Antibody swaps against a RidA family protein

The target, a RidA family protein: MRRLIGSGAPWEAQVGYSRAVRVGNVVQVAGTTATVNGAVVGVNDAYEQTRVALEIIRAALEDAGARLEDVVRTRMFVTDIARWEEVGRAHGEVFGDIRPAATMVQVAGLIDPAHLVEIEAEAIVS

The starting antibody Fv: VH: EVQLVQSGAEVKKPGASVKVSCKASGYKMRFQLIHWVRQAPGQGLEWIGYIIPRFTFTTYRRKFQGRVTMTADTSTSTVYMELSSLRSEDTAVYYCARDDEDGSYGHLAYWGQGTLVTVSS VL: DVQVTQSPSSLSASVGDRVTITCRSSQSILLFLFFFFLSWYLHKPGKAPQLLIYEDSSRASGVPDRFSGSGSGTDFTLTISSLQPEDFATYYCQQFAGSTFTFGQGTKVEIK

Predicted starting complex, target first:
Amino acid sequence: MRRLIGSGAPWEAQVGYSRAVRVGNVVQVAGTTATVNGAVVGVNDAYEQTRVALEIIRAALEDAGARLEDVVRTRMFVTDIARWEEVGRAHGEVFGDIRPAATMVQVAGLIDPAHLVEIEAEAIVS
Amino acid sequence: EVQLVQSGAEVKKPGASVKVSCKASGYKMRFQLIHWVRQAPGQGLEWIGYIIPRFTFTTYRRKFQGRVTMTADTSTSTVYMELSSLRSEDTAVYYCARDDEDGSYGHLAYWGQGTLVTVSS
Amino acid sequence: DVQVTQSPSSLSASVGDRVTITCRSSQSILLFLFFFFLSWYLHKPGKAPQLLIYEDSSRASGVPDRFSGSGSGTDFTLTISSLQPEDFATYYCQQFAGSTFTFGQGTKVEIK
């Protein structure tokens, strides 16, 4: 059974993607930035953008019937890898006891120049 | 149903501050923004800024930077807008307004009833 | 610094008239994969503003079909196909650009 979880963002229909997709017990959460209703929260603050992005991911997981404790994989795409400690600190505050397999890599850019980090997640519900 | 209920009218002297409240009900507060908009007599609508209560995040129009402070008390579903160093041109009806539920972008679907703030000697 | 200019500032019309109000942005509203939206509001003295059109052309719930929005880029239009007595009010366009909101200066529609 395939469920699409939406956020209401107009890009979902235009580009053809979902906030999250659940198939059976697996949930894939789309790349998420600290964007709330079109506003970038935490401009110039990689820790804050990571914290906000993870809160949005939590909500998407809950809409899919999953929890943060079900997350097995995170991938963090950053614009400045030198700021890894800021991103890692926010990630660690959320996942310190969950400890998903994680990747952090620098990318040439994200779709808005103000985005410092984009995060995707995969959850497996037992 | 979504409702935004504002505090009552205020009369202030130049140089004072005013704090207007906006109590939200009829929905579960998630990531919605609460905006503040004013209209001075004989003038159009003027956007002041917004707060995202969940994250205690604010953005203010440049004109108001340094004079406006927005705060939220999520336990009572109430947001506040405080405007300091009041001048006579700050006399206006102040509205709180909210975007649509489910993350519709860029429009104000729900409005409070307005709060008249009068600044006079 | 996006500016939004409405035309006209006021107009006089009779019931049944077709009314057109335009809104011009100093900057293109549609960029690459970002959407910057234009909305229209009705405002009567003593009442809160009422959303009429959102996302350029979508009618808000309960808004009669005589109201329509059109346009793209920098030029947008609100049309009232047959003006009714309850439509005498001030109309505002509003642009969302980045994370900020900008209102036009308003257009007052008065009975002739």

Antibody residues are marked HC (heavy chain) or LC (light chain) and numbered sequentially along each chain; unmarked residues belong to the target. All structures and binding outcomes here are computed, and none comes from an experiment.

At the start, HC Phe31 and HC Phe55 lie against a target helix, where HC Arg30 and HC Arg54 form salt bridges to Asp63 and Glu55. The Val36 to Val41 loop meets several hydrophobic side chains, and its Asn37 hydrogen-bonds to HC Asp99. Light-chain phenylalanines cover Pro10 and Trp11.

Q: HC Arg30 pairs with Asp63, and HC Tyr105 spans Ala9, Pro10, Trp11, Asn37 and Gly38. What do HC Arg30→Thr and HC Tyr105→Ser do?

A: They are computed to be strongly unfavorable. No reliable pose emerges, plausibly because small polar side chains replace neither the charge nor the broad ring.

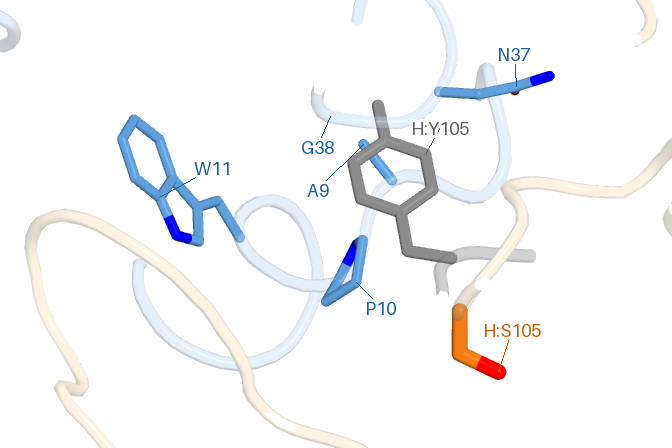
HC Tyr105→Ser near Pro10, Trp11 and Asn37, with the old side chain gray, the new one orange and target residues blue. Dashes in these pictures mark polar contacts in a single prediction; the description keeps to bonds found in a majority of the models.

Q: HC Phe57 rests on Val41, while LC Phe32 has no stable contact. How do HC Phe57→Tyr and LC Phe32→Pro fare?

A: The modelled interface improves, and this design becomes the current lead. HC Tyr57 keeps Val41, LC Pro32 meets Trp11, and the HC Gly103 backbone hydrogen-bonds to Asn37. Tyrosine adds a hydroxyl without sacrificing the ring, and proline may stiffen its loop; either could be responsible.

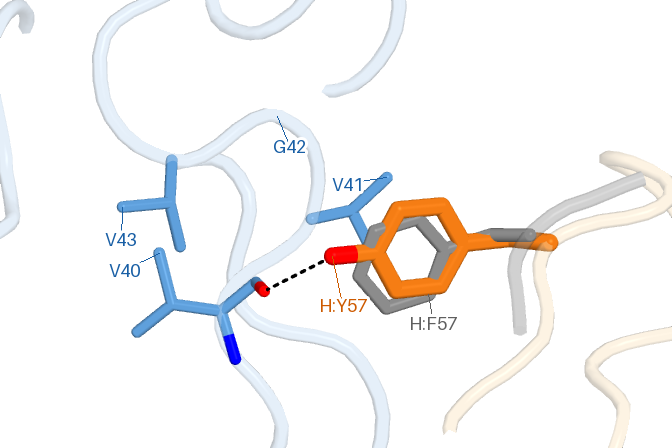
HC Phe57→Tyr beside Val40, Val41, Gly42 and Val43.

Q: In the current lead, LC Leu33 lacks a steady partner and LC Gly98 grazes Gly38. What follows from LC Leu33→Tyr and LC Gly98→Ile?

A: The design is predicted to bind more weakly. Neither new residue settles against the target, so the added bulk apparently buys nothing here.

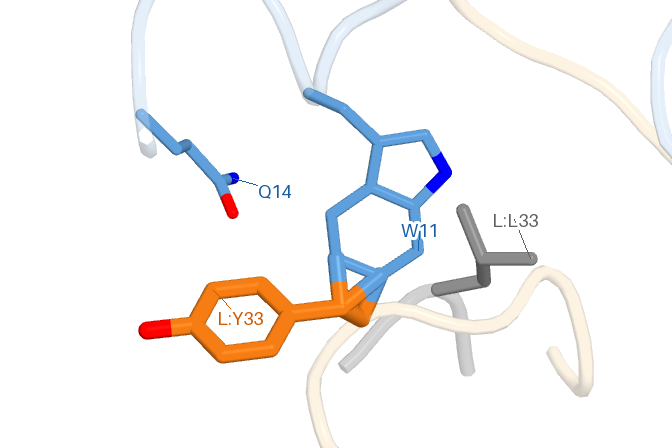
LC Leu33→Tyr with Trp11 and Gln14.

Q: HC Asp102 skims Ser7, Gly8 and Asn37, and the HC Gly103 backbone hydrogen-bonds to Ser7 and Asn37. What about HC Asp102→Glu with HC Gly103→Leu?

A: The pair is predicted to be deleterious. Both positions disengage, and HC Asp99 loses its packing against Asn37. Glycine may permit a close backbone approach that leucine cannot match.

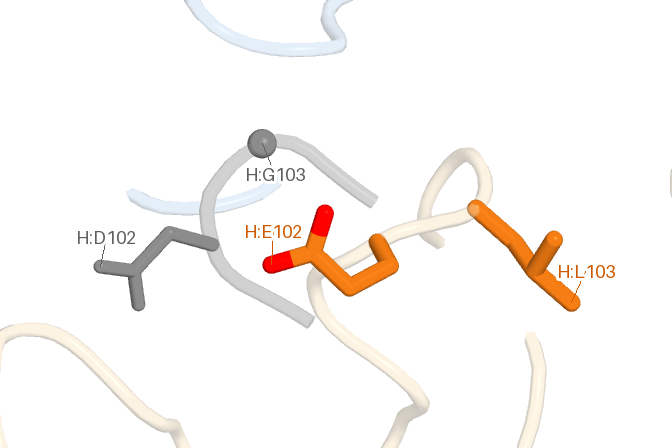
HC Gly103→Leu and HC Asp102→Glu, with the old binder laid onto the new pose.

Q: HC Ile52 sits against Val36, and LC Gly98 lightly touches Gly38. What happens with HC Ile52→Leu and LC Gly98→Ile?

A: The modelled interface deteriorates sharply, leaving no dependable pose. Leucine branches differently from isoleucine and may fit Val36 poorly, while replacing glycine may crowd or strain the light-chain loop.

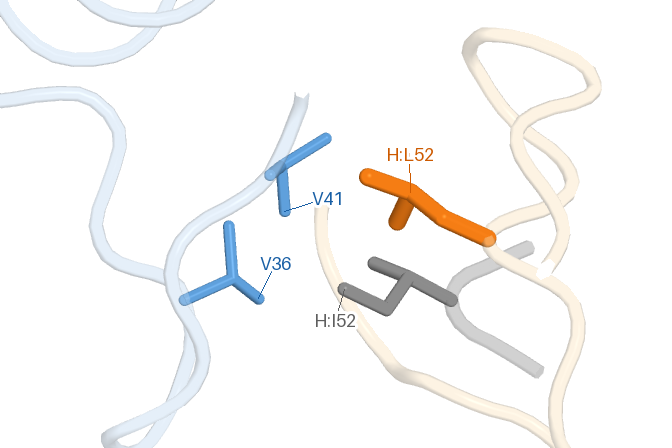
HC Ile52→Leu beside Val36 and Val41.

Q: HC Ser104 brushes Asn37, as LC Gly98 does Gly38. How does HC Ser104→Glu with LC Gly98→Ile compare?

A: It is computed to be unfavorable. HC Glu104 only grazes Gly8, and LC Ile98 only grazes Asp112. LC Leu33 regains a starting contact with Ile111, but HC Gly103 loses its bond to Asn37, perhaps a poor exchange.

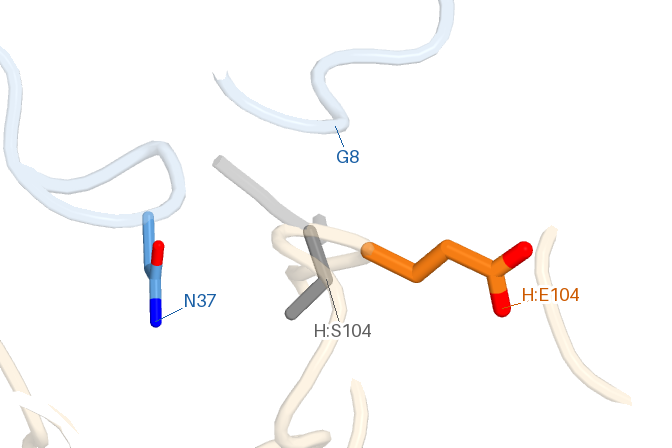
HC Ser104→Glu near Gly8 and Asn37.

Q: Suppose HC Ile52→Glu changes the residue on Val36, and LC Gly98→Gln the one skimming Gly38. What results?

A: The swaps are predicted to be severely deleterious, and the antibody cannot be placed with confidence. Burying a carboxylate against valine is usually costly, though the earlier leucine design suggests that shape, or losing LC Gly98, also matters.

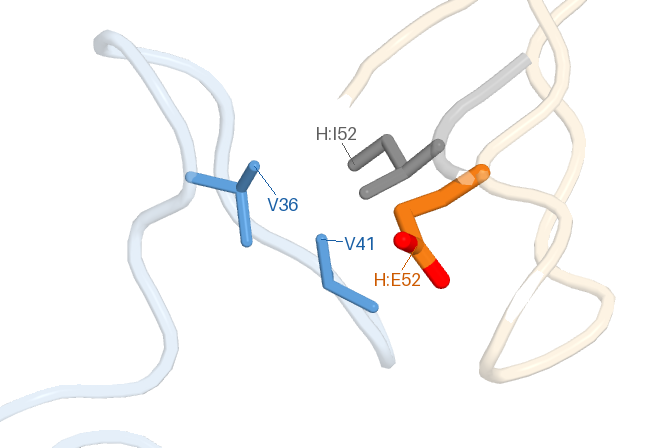
HC Ile52→Glu beside Val36 and Val41.

Q: HC Phe55 contacts Val36, Val52 and Glu55, while HC Tyr105 covers Ala9, Pro10, Asn37 and Gly38. What do HC Phe55→Met and HC Tyr105→Phe bring?

A: Weaker binding is predicted. HC Met55 trades Val36 for Ile56 and gains a backbone hydrogen bond to Arg51. HC Phe105 loses Ala9 and Pro10, and HC Gly103 its bond to Asn37. The tyrosine hydroxyl may help seat the ring, although its effect is not isolated.

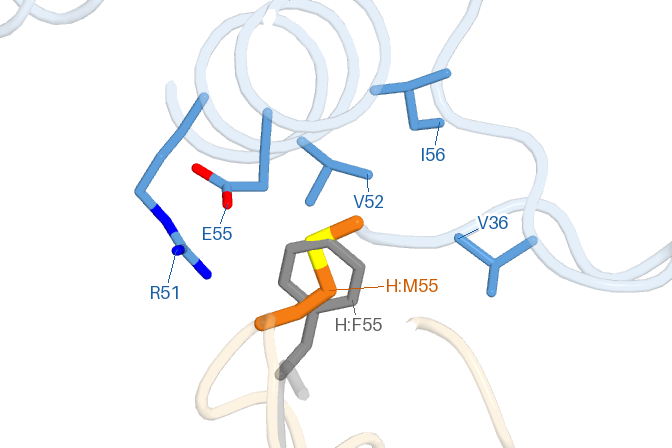
HC Phe55→Met among Val36, Arg51, Val52, Glu55 and Ile56.

Q: HC Leu33 leans on Val36, and LC Phe37 just reaches Pro10. What is the effect of HC Leu33→Ile and LC Phe37→Tyr?

A: The modelled interface deteriorates. HC Ile33 keeps Val36, but LC Tyr37 finds no lasting contact. New hydrogen bonds join HC Arg30 to the Ala59 backbone and the HC Phe55 backbone to Arg51, so the contacts do not readily explain the decline.

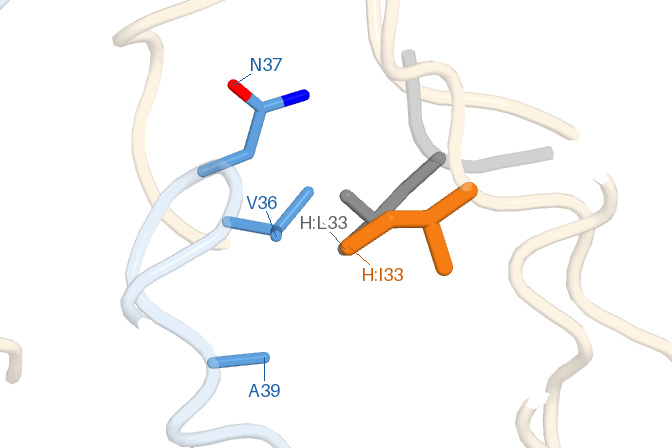
HC Leu33→Ile near Val36, Asn37 and Ala39.

Q: With HC Phe55 on Val36, Val52 and Glu55, and HC Ser104 brushing Asn37, how do HC Phe55→Leu and HC Ser104→Glu fare?

A: They are predicted to be roughly neutral, and the current lead stays. HC Leu55 keeps Val52 and Glu55 and bonds to Arg51 through its backbone. HC Arg54 switches from Glu55 to Glu62, and HC Tyr57 gains Glu48. However, HC Glu104 has no steady partner and HC Gly103 loses its Asn37 bond, so gains and losses may cancel.

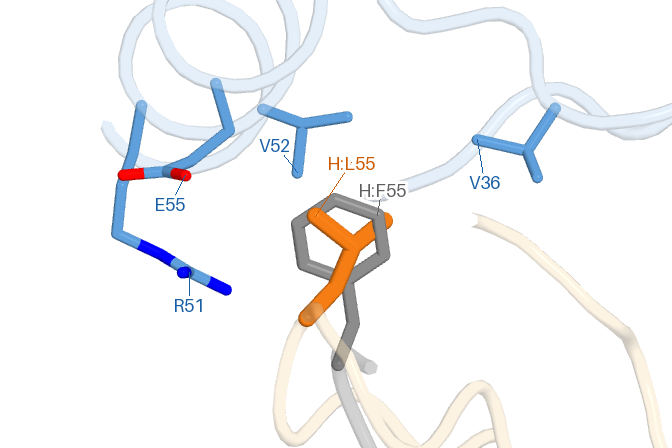
HC Phe55→Leu among Val36, Arg51, Val52 and Glu55.

Q: HC Phe55 has those same partners, and HC Tyr57 rests on Val41. What about HC Phe55→Met with HC Tyr57→Phe?

A: This design is predicted to bind far more weakly. HC Met55 keeps the old partners and adds Ile56 and a backbone bond to Arg51, HC Phe57 retains Val41, and HC Arg54 gains Glu62. HC Gly103 loses its Asn37 bond, but it does so in the neutral design too. The contacts leave the size of the drop unexplained; the missing hydroxyl is one candidate.

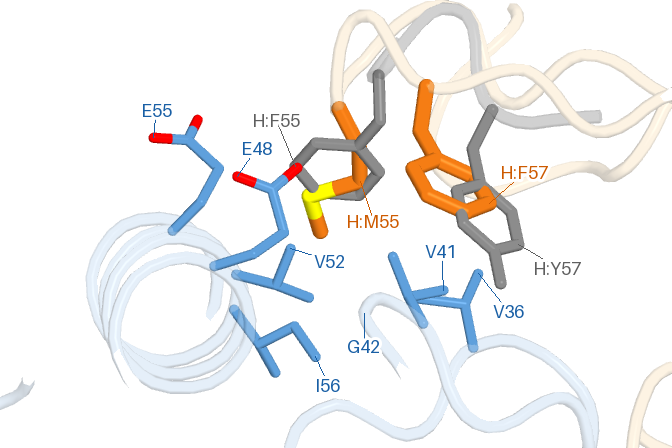
HC Phe55→Met and HC Tyr57→Phe with Val36, Val41, Gly42, Val52 and Glu55.

Q: HC Phe55 still touches Val36, Val52 and Glu55, while LC Leu33 holds nothing steadily. What comes of HC Phe55→Leu with LC Leu33→Tyr?

A: The modelled interface improves greatly, and both swaps enter the current lead. HC Leu55 again engages Arg51, Val52 and Glu55. LC Tyr33 reaches Ala114, LC Phe34 gains packing and a backbone bond with Asp112, and LC Gly98 bonds backbone to backbone with Val40. These gains seem to outweigh HC Gly103 losing its Asn37 bond and HC Tyr105 losing Ala9. Each swap appears earlier with another partner, so those partners may mask a benefit, or these two may cooperate.

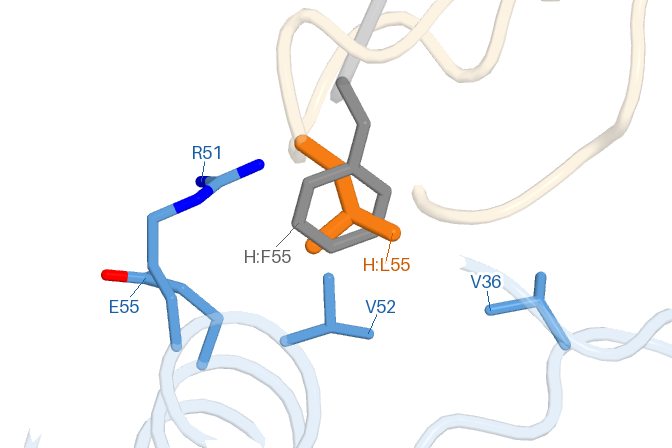
HC Phe55→Leu with Val36, Arg51, Val52 and Glu55.

Q: HC Gly103 now skims Gly8, Ala9 and Pro10, and HC Ser104 has no regular contact. What do HC Gly103→Asp and HC Ser104→Glu do?

A: They are computed to be unfavorable. HC Asp103 is unengaged, although HC Glu104 gains Ala9, HC Arg30 gains Ala59 and HC Leu33 gains Asn37. LC Tyr33 leaves Ala114 and LC Gly98 loses its Val40 bond, suggesting a shift at the light chain's expense.

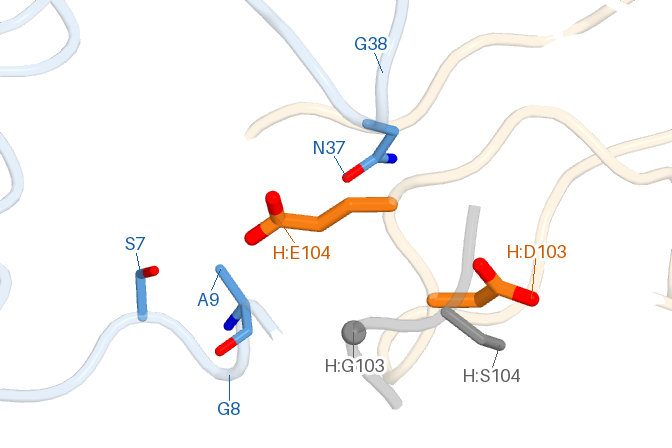
HC Ser104→Glu and HC Gly103→Asp near Gly8, Ala9 and Asn37, with the old binder laid onto the new pose.

Q: HC Phe31 lies on Ile56 and Ala59, and HC Tyr105 on Pro10, Asn37 and Gly38. How do HC Phe31→Lys and HC Tyr105→Met compare?

A: Much weaker binding is predicted, with no trustworthy pose. Lysine brings charge to a nonpolar patch and methionine lacks a flat ring, so either could undermine the packing.

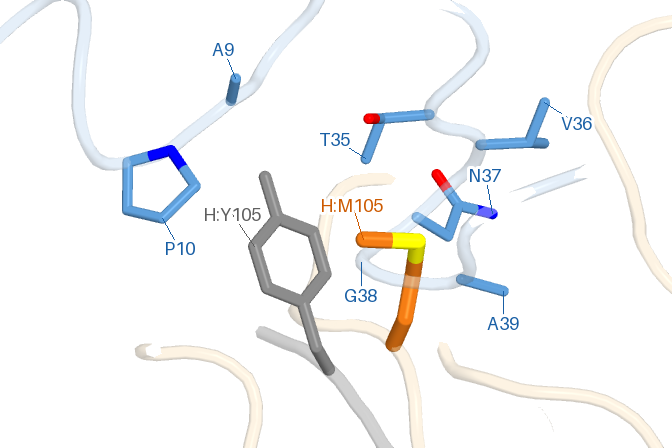
HC Tyr105→Met near Pro10, Asn37 and Gly38, with the variant laid onto the earlier design's pose.

Q: HC Ser104 is unengaged, while HC Tyr105 covers Pro10, Asn37 and Gly38. What follows from HC Ser104→Glu and HC Tyr105→Ser?

A: The combination is predicted to be deleterious. HC Glu104 gains Ala9 and HC Arg30 gains Ala59, but HC Ser105 merely brushes Asn37. LC Phe35 loses Gly38 and LC Gly98 its Val40 bond, hinting that the ring supports neighboring contacts too.

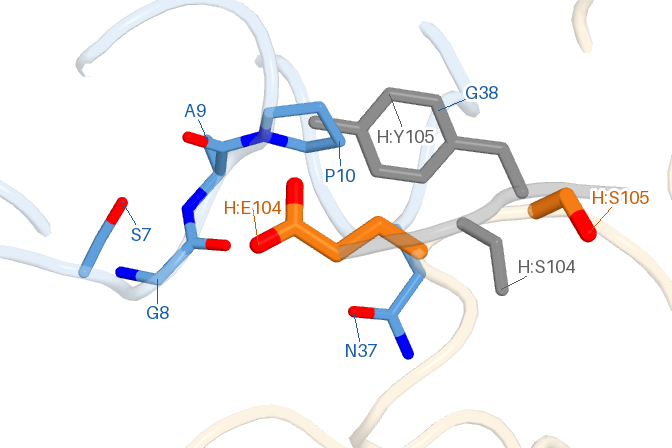
HC Tyr105→Ser and HC Ser104→Glu near Ala9, Pro10, Asn37 and Gly38.

Q: HC Ile52 contacts Val36, and LC Gly98 now bonds to Val40. What do HC Ile52→Leu and LC Gly98→Ile do in this setting?

A: Again they are computed to be strongly unfavorable, and no credible pose remains. Designs with LC Ile98 that keep HC Ile52 suffer less, which implicates the heavy-chain swap without isolating it.

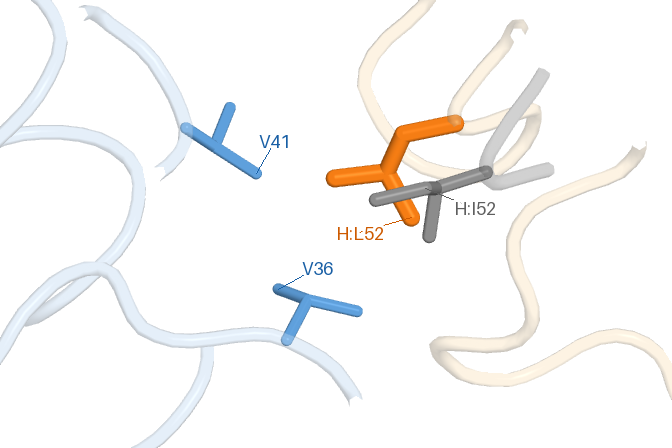
HC Ile52→Leu with Val36 and Val41.

The best design carries HC Phe55→Leu, HC Phe57→Tyr, LC Phe32→Pro and LC Leu33→Tyr. Its interface is confidently modelled, and it is predicted to bind far more tightly than the start.

Its sequence: VH: EVQLVQSGAEVKKPGASVKVSCKASGYKMRFQLIHWVRQAPGQGLEWIGYIIPRLTYTTYRRKFQGRVTMTADTSTSTVYMELSSLRSEDTAVYYCARDDEDGSYGHLAYWGQGTLVTVSS VL: DVQVTQSPSSLSASVGDRVTITCRSSQSILLPYFFFFLSWYLHKPGKAPQLLIYEDSSRASGVPDRFSGSGSGTDFTLTISSLQPEDFATYYCQQFAGSTFTFGQGTKVEIK

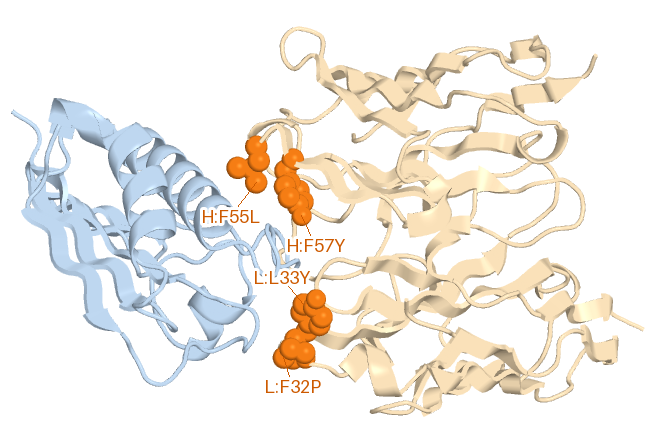
The final complex, with the target pale blue, the binder pale orange and side chains that differ from the start as orange spheres.

Along the target helix, the predictions favor hydrophobic packing flanked by positive charge: HC Phe31 on Ile56 and Ala59, HC Leu55 on Val52, and HC Arg30 and HC Arg54 opposite Asp63 and Glu62, although HC Arg54 also sits near the like-charged Arg58.

On the Val36 to Gly42 loop, they favor aliphatic HC Leu33 and HC Ile52 against Val36, HC Asp99 bonding to Asn37, LC Phe96 over Gly38 and Ala39, and HC Tyr57 covering Val41 while bonding to the Gly42 backbone. Aromatics carry much of the rest: HC Tyr105 on Pro10 and Asn37, LC Phe34 and LC Phe35 on Trp11, and LC Tyr33 on Ala114.

Because the swaps come in pairs, individual blame is uncertain. Still, the predictions favor keeping glycine at LC 98 and HC 103, and avoiding methionine at HC 55, extra acidic residues at HC 103 and HC 104, and replacement of HC Phe31, HC Ile52 or HC Tyr105.